The target is a NUDIX hydrolase from Streptomyces: MSAGKRSAGLLLFRTTGTGSERDVEVLIGHMGGPFWAGRESAAWSVPKGEYGPDEEPAAAARREFEEELGVPVPDGVWLPLGEARQRSGKTVTVWAVEAELDVASVVPGTFTMEWPRGSGVQQEFPEMDRFAWCTPEQAAERLIAGQRVFVQRLRAQVRGAAASPEA

The starting design is a 71-residue helical minibinder: SAAEEFRRFLEQLEDAADAVSDAELIEAIAEGGRLIRTRRELRELLEQVQDVFGEEADEIARRLEREFENR

Predicted starting complex, target first:
């Protein structure tokens, strides 16, 4: 087995509630293209993409977000959510950024491929074809399994910060 | 090229290992590669499968080789 592939991603979030009631909603995207088109459960992802050894993971996360959503990454503090290994052996590193984003303003990045296979017809598909702000429960159902941990880690950080005295 | 087109198809499936059964994944990849006609094309395809899927690549590769041989 070759060394595992590496991807990096950005998870926008917004806080709900106050004090000990703080929680999050997160922005995730439904994966585009014909394989994913009829699938809802475990068919959504944090915006992410592969990077090589000469690119910093945070730079890759920004690049992929801007390519996938067609808008700049909103200003904000990047909260590290660490790494998770997907079942394929791929390692994904994710940061969270607190921001609002109007999903109607997204201009999805696209890719082309021959579809149907062998037809000679090139079709253009969005990389992610829908975006939604999701509660943690919605995100757990929608995200591919290997990414669910990032929402859990984000919730812990947000709730931990609310429980701590101000410095 | 045909290799670039197959790679784009595989990349669409990269995260499917966390979404569907191994059998369903292998079936989808095999269907995407069903039009391969030469040993060169098969070799290139198997390299890309190895690059994308890591731990599952051996089983996928065996399935694809079997389907190529049955053509």
């Amino acid at each position: 087995m070759s060394a595992g592939k590496r991807s990096a991603g950005l998870l926008l979030f917004r806080t709900t509630g106050t004090g000990s009631e703080r929680d999050v909603e997160v922005l995730i995207g439904h994966m585009g293209g014909p394989f994913w088109a009829g699938r809802e459960s475990a068919a959504w992802s944090v915006p992410k993409g592969e990077y090589g050894p000469d690119e910093e993971p945070a730079a890759a996360a920004r690049r992929e977000f801007e390519e996938e959503l067609g808008v700049p990454v909103p200003d904000g503090v990047w909260l590290p959510l660490g790494e998770a290994r997907q079942r394929s052996g791929k390692t994904v590193t994710v940061w969270a950024v607190e921001a609002e984003l109007d999903v109607a303003s997204v201009v999805p990045g696209t890719f082309t491929m021959e579809w149907p296979r062998g037809s000679g017809v090139q079709q253009e598909f969005p990389e992610m074809d829908r975006f939604a702000w999701c509660t943690p429960e919605q995100a757990a159902e929608r995200l591919i399994a290997g990414q669910r941990v990032f929402v859990q880690r984000l919730r812990a950080q947000v709730r931990g910060a609310a429980a701590s005295p101000e410095a | 090229s045909a290799a670039e087109e197959f790679r784009r198809f595989l990349e669409q499936l990269e995260d499917a290992a966390d979404a569907v059964s191994d059998a369903e994944l292998i079936e989808a990849i095999a269907e995407g590669g069903r039009l391969i006609r030469t040993r060169r094309e098969l070799r290139e395809l198997l390299e890309q499968v190895q690059d994308v899927f890591g731990e599952e690549a051996d089983e996928i590769a065996r399935r694809l080789e079997r389907e190529f041989e049955n053509r």

The site on the target has an aromatic patch at Phe35 and Trp36, several positive side chains, including Lys48 and Lys90, and a loop carrying Arg87 and Ser88. The binder lays its first helix across this surface. All structures and outcomes here are predictions from a structural model, unverified by experiment.

## Asp15→Glu and Asp51→Thr

The binder's Asp15 forms salt bridges with the target's Lys48 and Lys90, hydrogen bonds to Gln86 and touches Ile144. The binder's Asp51 only grazes the target's Lys5. Is predicted binding worse or better with Asp15→Glu and Asp51→Thr?

Far better, and this variant becomes the running best. Glu15 keeps the old contacts, and its longer chain also reaches the target's Met31 and Trp36, while Thr51 settles against Ser88. The pose shifts, pairing the binder's Arg8 with the target's Glu127. Added packing with no loss of the lysine bridges may explain the gain, though neither substitution can claim it alone.

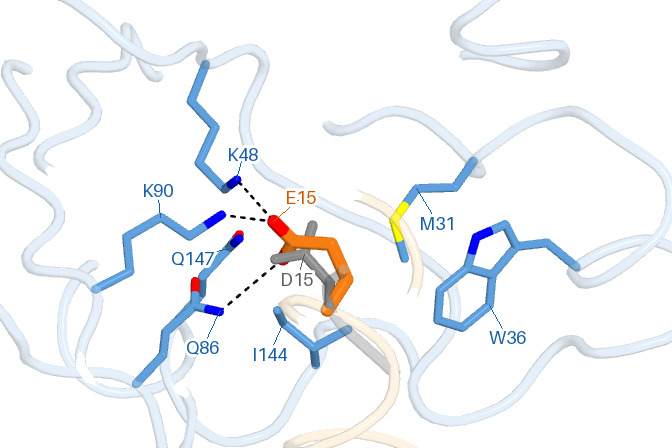
Asp15→Glu near the target's Met31, Trp36, Lys48 and Lys90, with the old side chain gray, the new one orange and target residues blue. Each close-up shows one of several predicted models, with close polar atoms joined by dashes; the text follows the consensus of the predictions, so the two can differ.

## Arg8→Met and Glu24→Phe

The binder's Arg8 rests on the target's Phe111 and pairs with Glu127, while the binder's Glu24 pairs with the target's Arg39. Would I regret ordering Arg8→Met with Glu24→Phe?

Probably: predicted binding is far worse, and the model cannot place the binder reliably. Both replacements are uncharged, so lost salt bridges are a likely cause.

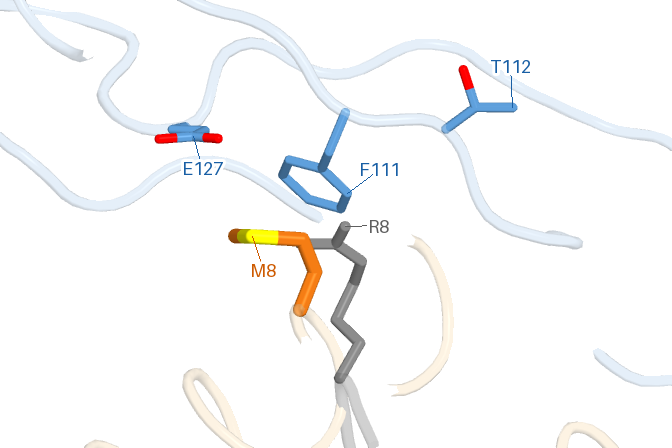
Arg8→Met beside the target's Phe111 and Glu127.

## Asp18→Tyr and Ala19→Trp

The binder's Asp18 sits among the target's Gln86, Arg87 and Ile144, hydrogen bonding to the Arg87 backbone. Its neighbor Ala19 touches the target's Trp36 and Ala42. Would a variant with Asp18→Tyr and Ala19→Trp outcompete the running best?

No, it is predicted to lose badly, with no dependable pose. Two large rings probably cannot fit where the helix lies so close to the target.

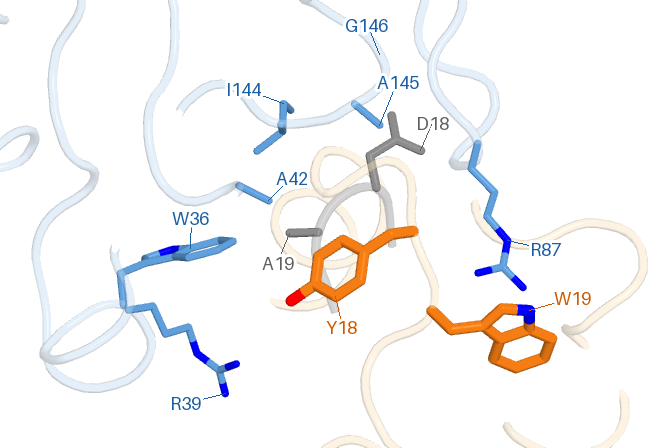
Asp18→Tyr and Ala19→Trp, overlaid on the earlier pose near the target's Trp36, Ala42, Arg87 and Ile144.

## Asp22→Tyr and Val52→Gln

Two binder residues hold the target's Arg87: Asp22 by a salt bridge, Val52 by packing and a backbone hydrogen bond. Do Asp22→Tyr and Val52→Gln reduce predicted affinity?

Yes, sharply, and the binder's placement becomes uncertain. The arginine presumably misses its negative partner, its nonpolar neighbor or both.

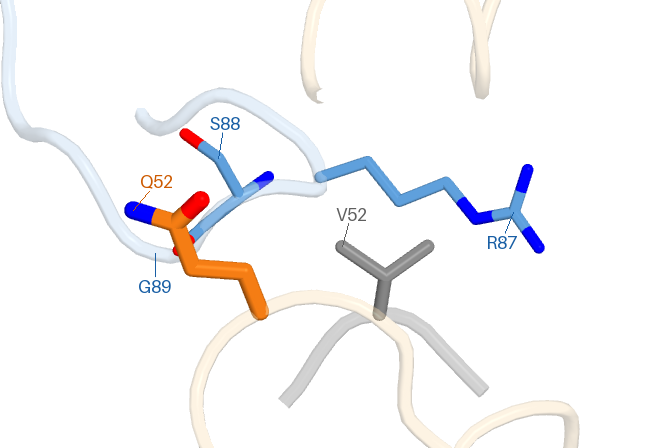
Val52→Gln, overlaid on the earlier pose beside the target's Arg87 and Ser88.

## Glu5→Asp and Leu35→Ala

The binder's Glu5 hydrogen bonds to the backbone of the target's Glu114, and the binder's Leu35 just brushes the target's Arg117. Is modelled binding worse or better with Glu5→Asp and Leu35→Ala?

Far worse, with no trustworthy pose. Aspartate may be too short for the hydrogen bond, or alanine may weaken the binder's own fold.

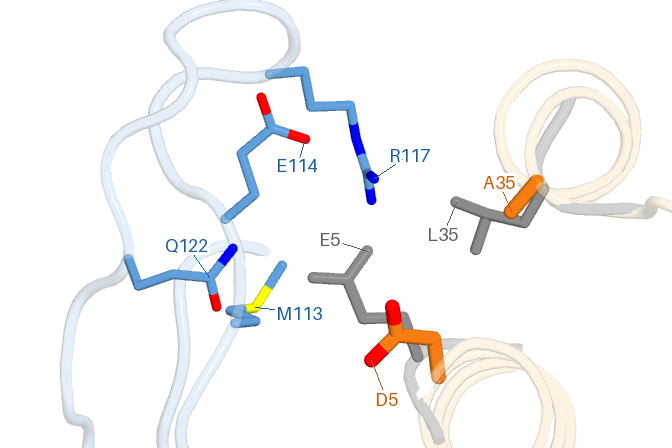
Glu5→Asp and Leu35→Ala, overlaid on the earlier pose near the target's Glu114 and Arg117.

## Glu14→Ala and Asp22→Glu

The binder's Glu14 bridges the target's Lys5 and Lys90, and the binder's Asp22 pairs with the target's Arg87. Are Glu14→Ala and Asp22→Glu a purchase I'd regret?

Probably, since predicted binding falls steeply and the model settles on no clear pose. Alanine cannot pair with either lysine, which is the obvious suspect, but a longer acid at 22 could also fit poorly.

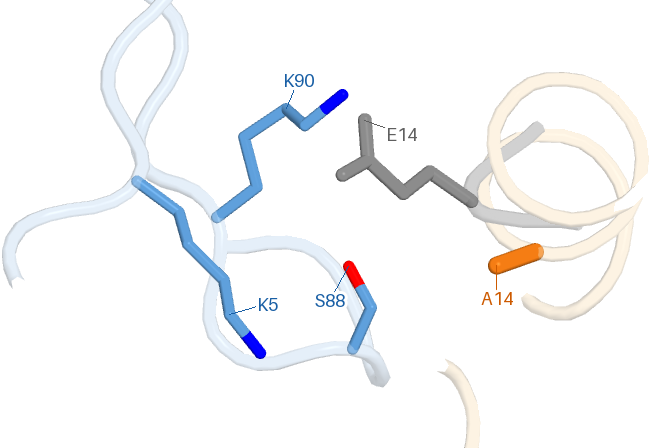
Glu14→Ala near the target's Lys5, Ser88 and Lys90.

## Thr51→Gln and Val52→Ala

The binder's Thr51 and Val52 lie against the target's Ser88 and Arg87, respectively. Would Thr51→Gln with Val52→Ala beat the running best for the target?

No, the model expects it to lose. Gln51 still touches Ser88, and Ala52 keeps the backbone hydrogen bond but no longer presses against Arg87. That missing packing plausibly matters.

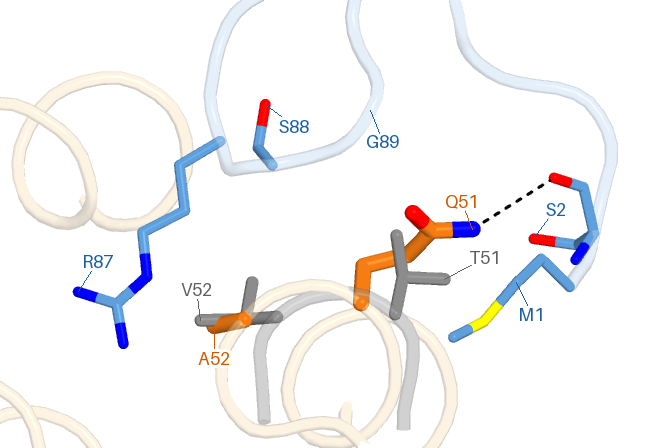
Thr51→Gln and Val52→Ala beside the target's Arg87 and Ser88.

## Glu31→Asp and Val52→Asp

The binder's Glu31 forms a salt bridge with the target's Arg117, while the binder's Val52 leans on the target's Arg87. Do Glu31→Asp and Val52→Asp lower the computed affinity?

Yes, greatly, leaving no convincing pose. An acid near an arginine sounds attractive, but position 52 may need nonpolar contact more than charge. The shorter Asp31 could also miss its partner.

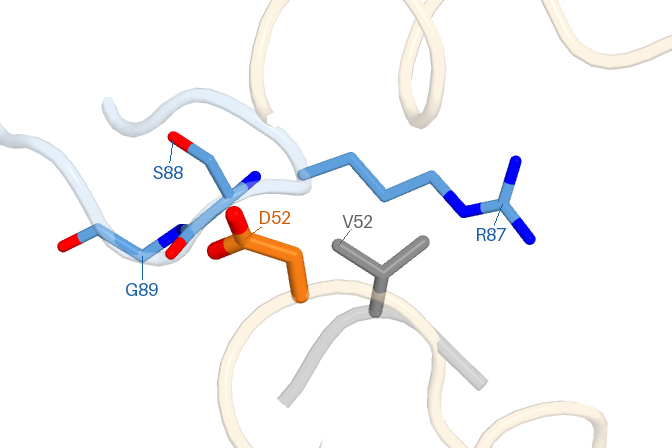
Val52→Asp, overlaid on the earlier pose beside the target's Arg87 and Ser88.

## Gln12→Asp and Val52→Ile

The binder's Gln12 touches the target's Phe35, and the binder's Val52 sits against the target's Arg87. Is predicted binding worse or better with Gln12→Asp and Val52→Ile?

Better, and both carry forward into the running best. Asp12 stays against Phe35 and adds a hydrogen bond to the target's Trp36, whose ring NH suits a carboxylate. Ile52 keeps valine's contacts with a little more bulk. Either could contribute.

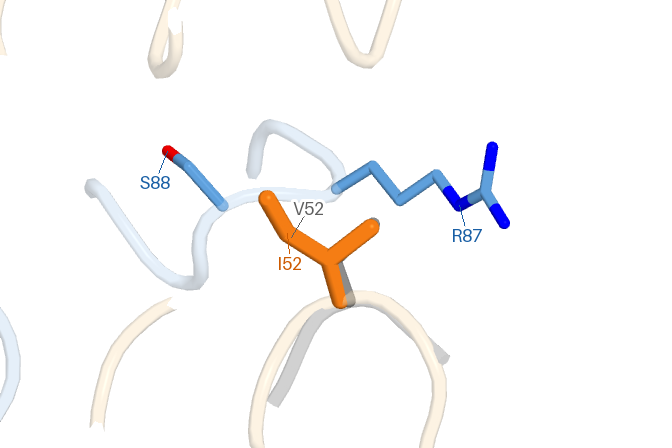
Val52→Ile beside the target's Arg87 and Ser88.

## Val20→Leu and Ile52→Val

The binder's Val20 skims the target's Phe35 and Arg39, and the binder's Ile52 contacts the target's Arg87. Would I regret ordering Val20→Leu with Ile52→Val?

Not really: predicted binding is about the same, and the running best stays. Leu20 now rests on Arg39, and Val52 keeps the Arg87 contacts. Either branched residue seems to serve at 52, unless the leucine masks a loss.

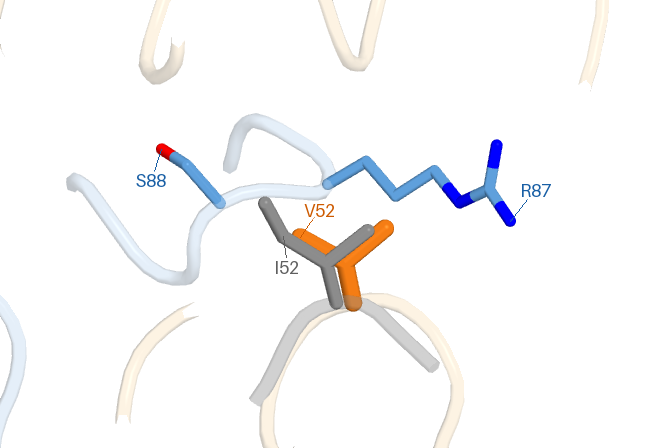
Ile52→Val beside the target's Arg87 and Ser88.

## Asp12→Val and Ala16→Met

The binder's Asp12 hydrogen bonds to the target's Trp36, and the binder's Ala16 nestles against the target's Phe35 and Trp36. Would a variant with Asp12→Val and Ala16→Met outcompete the running best?

No, it is predicted to lose. Val12 touches both rings but cannot make the hydrogen bond, and Met16 contacts only Trp36. Extra hydrophobic bulk apparently does not replace a close fit.

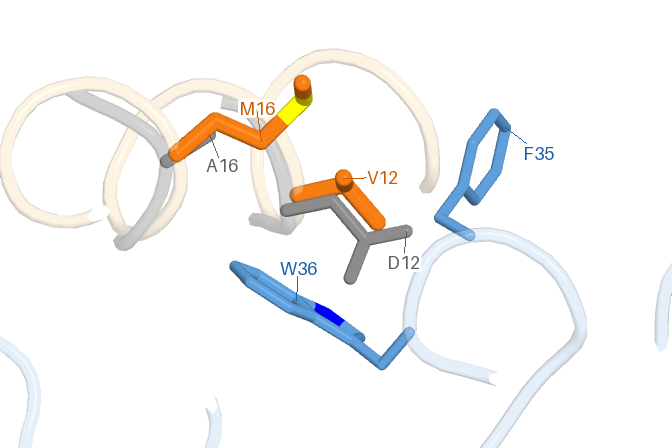
Asp12→Val and Ala16→Met against the target's Phe35 and Trp36.

## Glu5→Asn and Asp18→Val

The binder's Glu5 and Asp18 hydrogen bond to the target's backbone, at Glu114 and Arg87 respectively. Do Glu5→Asn and Asp18→Val reduce expected affinity?

Yes, by a lot, and the pose becomes unreliable. Valine's side chain cannot accept a hydrogen bond and asparagine is shorter than glutamate, so both links may be lost.

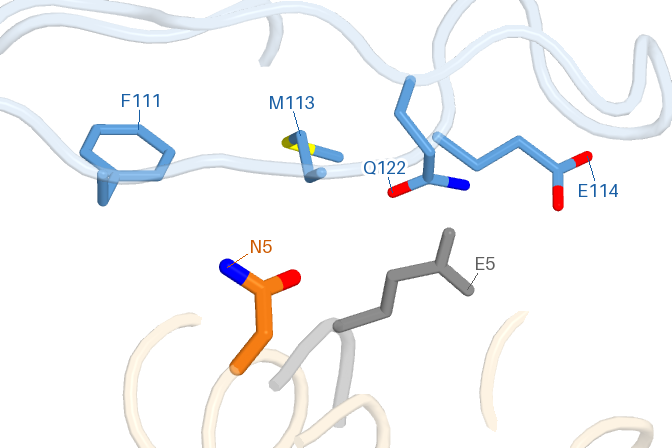
Glu5→Asn, overlaid on the earlier pose near the target's Met113 and Glu114.

## Asp22→Ser and Glu31→Val

The binder's Asp22 and Glu31 form salt bridges with the target's Arg87 and Arg117, respectively. Is modelled binding worse or better with Asp22→Ser and Glu31→Val?

Worse. Each new residue makes only glancing contact with its arginine, and the lost charge pairs probably account for the decline.

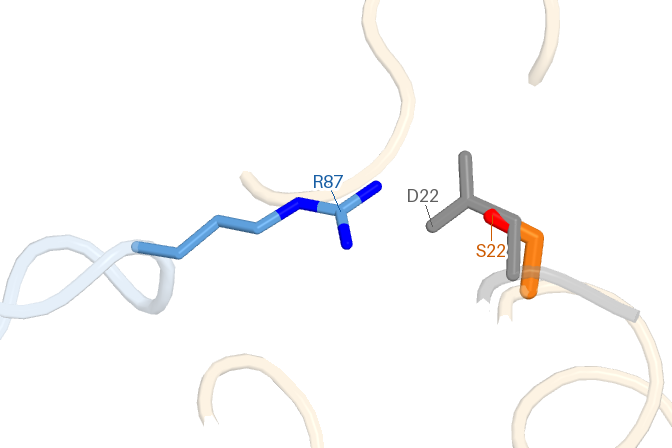
Asp22→Ser beside the target's Arg87.

## Ala16→Trp and Ala17→Trp

The binder's Ala16 faces the target's Phe35 and Trp36, and the binder's Ala17 touches the target's Arg87. Is Ala16→Trp with Ala17→Trp an order I'd regret?

Probably: predicted binding is far worse, and no credible pose emerges. The alanines likely let the helix approach closely, leaving too little room for two tryptophans.

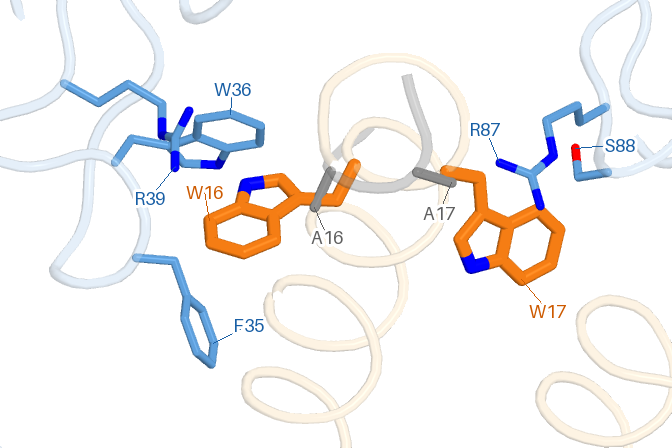
Ala16→Trp and Ala17→Trp near the target's Phe35, Trp36 and Arg87.

## Ala30→Asp and Arg43→Glu

The binder's Ala30 and Arg43 make no lasting contact with the target. Would Ala30→Asp with Arg43→Glu outcompete the running best?

Plausibly not; the model has them evenly matched, and neither substitution is kept. The new acids also stay clear of the target, suggesting that negative charge does little without a nearby partner.

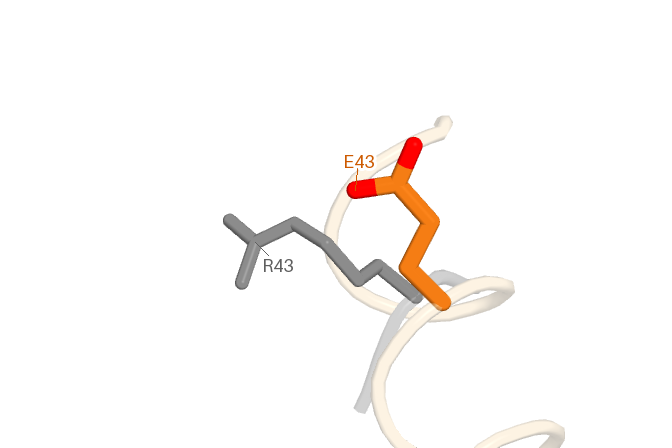
Arg43→Glu, with no target residue close enough to draw.

## Arg8→Ile and Asp18→Asn

The binder's Arg8 touches the target's Phe111 and pairs with Glu127, while the binder's Asp18 hydrogen bonds to the backbone of the target's Arg87. Do Arg8→Ile and Asp18→Asn reduce predicted affinity?

Yes, they do. Ile8 lies against the target's Phe111 and Met113 but gives up the salt bridge. Asn18, though shaped like aspartate, loses the Arg87 hydrogen bond and its contact with the target's Gln86. The added packing seems unable to cover these losses.

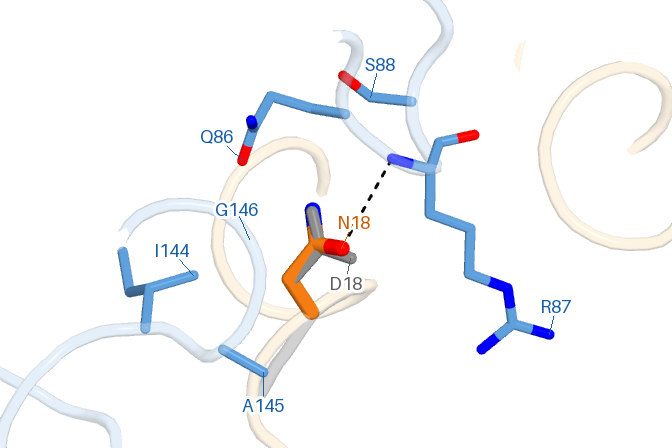
Asp18→Asn near the target's Gln86, Arg87, Ile144 and Ala145.

## Ala28→Phe and Gln48→Leu

The binder's Ala28 hardly reaches the target's Phe35. The binder's Gln48 touches the target's Ser88 and hydrogen bonds to its backbone. Is predicted binding worse or better with Ala28→Phe and Gln48→Leu?

Better, making this the running best. Phe28 puts its ring against Phe35, while Leu48 stays on Ser88 without the hydrogen bond. Filling spare room beside an aromatic is an appealing explanation, though the leucine may share the credit.

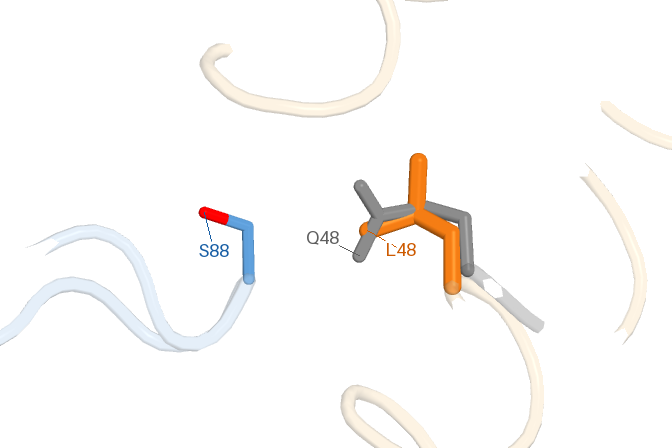
Gln48→Leu beside the target's Ser88.

## Glu15→Ala and Glu24→Asp

The binder's Glu15 ties together the target's Lys48, Lys90 and Gln86 while touching Met31, Trp36 and Ile144. The binder's Glu24 pairs with the target's Arg39. Would I regret ordering Glu15→Ala with Glu24→Asp?

Probably, as predicted binding gets worse. Asp24 preserves its salt bridge, but Ala15 retains only the Met31 and Trp36 contacts. The missing polar network at 15 is the likelier cause.

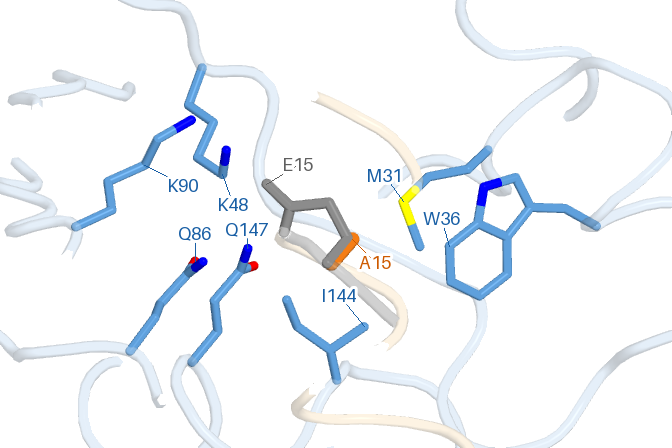
Glu15→Ala among the target's Met31, Trp36, Lys48, Gln86 and Lys90.

## Glu14→Arg and Phe28→Ser

The binder's Glu14 pairs with the target's Lys5 and Lys90, and the binder's Phe28 rests on the target's Phe35. Would a variant with Glu14→Arg and Phe28→Ser outcompete the running best?

No, it is expected to lose. Arg14 finds a salt bridge with the target's Glu50, but gives up both lysine pairings and puts positive charge beside Lys5. Ser28 scarcely reaches Phe35. Both changes plausibly hurt.

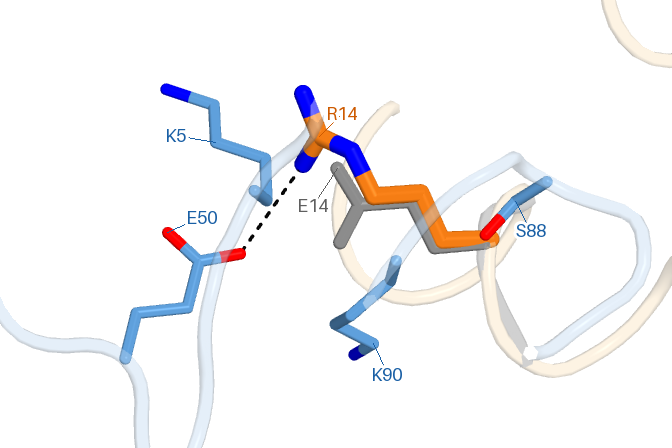
Glu14→Arg near the target's Lys5, Glu50 and Lys90.

## What this target wants

The best design overall carries Gln12→Asp, Asp15→Glu, Ala28→Phe, Gln48→Leu, Asp51→Thr and Val52→Ile. It has a confidently modelled interface and is predicted to bind far better than the start.

Its sequence is: SAAEEFRRFLEDLEEAADAVSDAELIEFIAEGGRLIRTRRELRELLELVQTIFGEEADEIARRLEREFENR

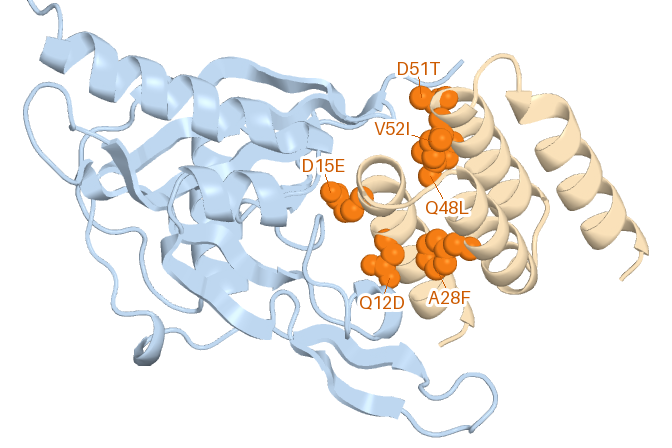
The final complex, with the target pale blue, the binder pale orange and side chains that differ from the start as orange spheres.

Because substitutions came in pairs, lessons about single positions are inferences. The predictions favor acids with specific partners: the binder's Glu14 for the target's Lys5 and Lys90, Glu15 for Lys48 and Lys90, Asp22 for Arg87, and either acid at 24 for Arg39. They also favor the binder's Asp12 and Asp18 as hydrogen bond acceptors for the target's Trp36 and Arg87 backbone, along with keeping the binder's Glu5 and its Arg8, which pairs with the target's Glu127.

For packing, the model prefers alanines at binder positions 16, 17 and 19, and phenylalanine at 28 against the target's Phe35. The binder's Leu48, Thr51 and an isoleucine or valine at 52 cover the target's Arg87 and Ser88.

The predictions disfavor large rings at binder positions 16 to 19, a tiny or polar side chain at 52, positive charge at 14, and trading established salt bridges or side-chain hydrogen bonds on the first helix for hydrophobic bulk.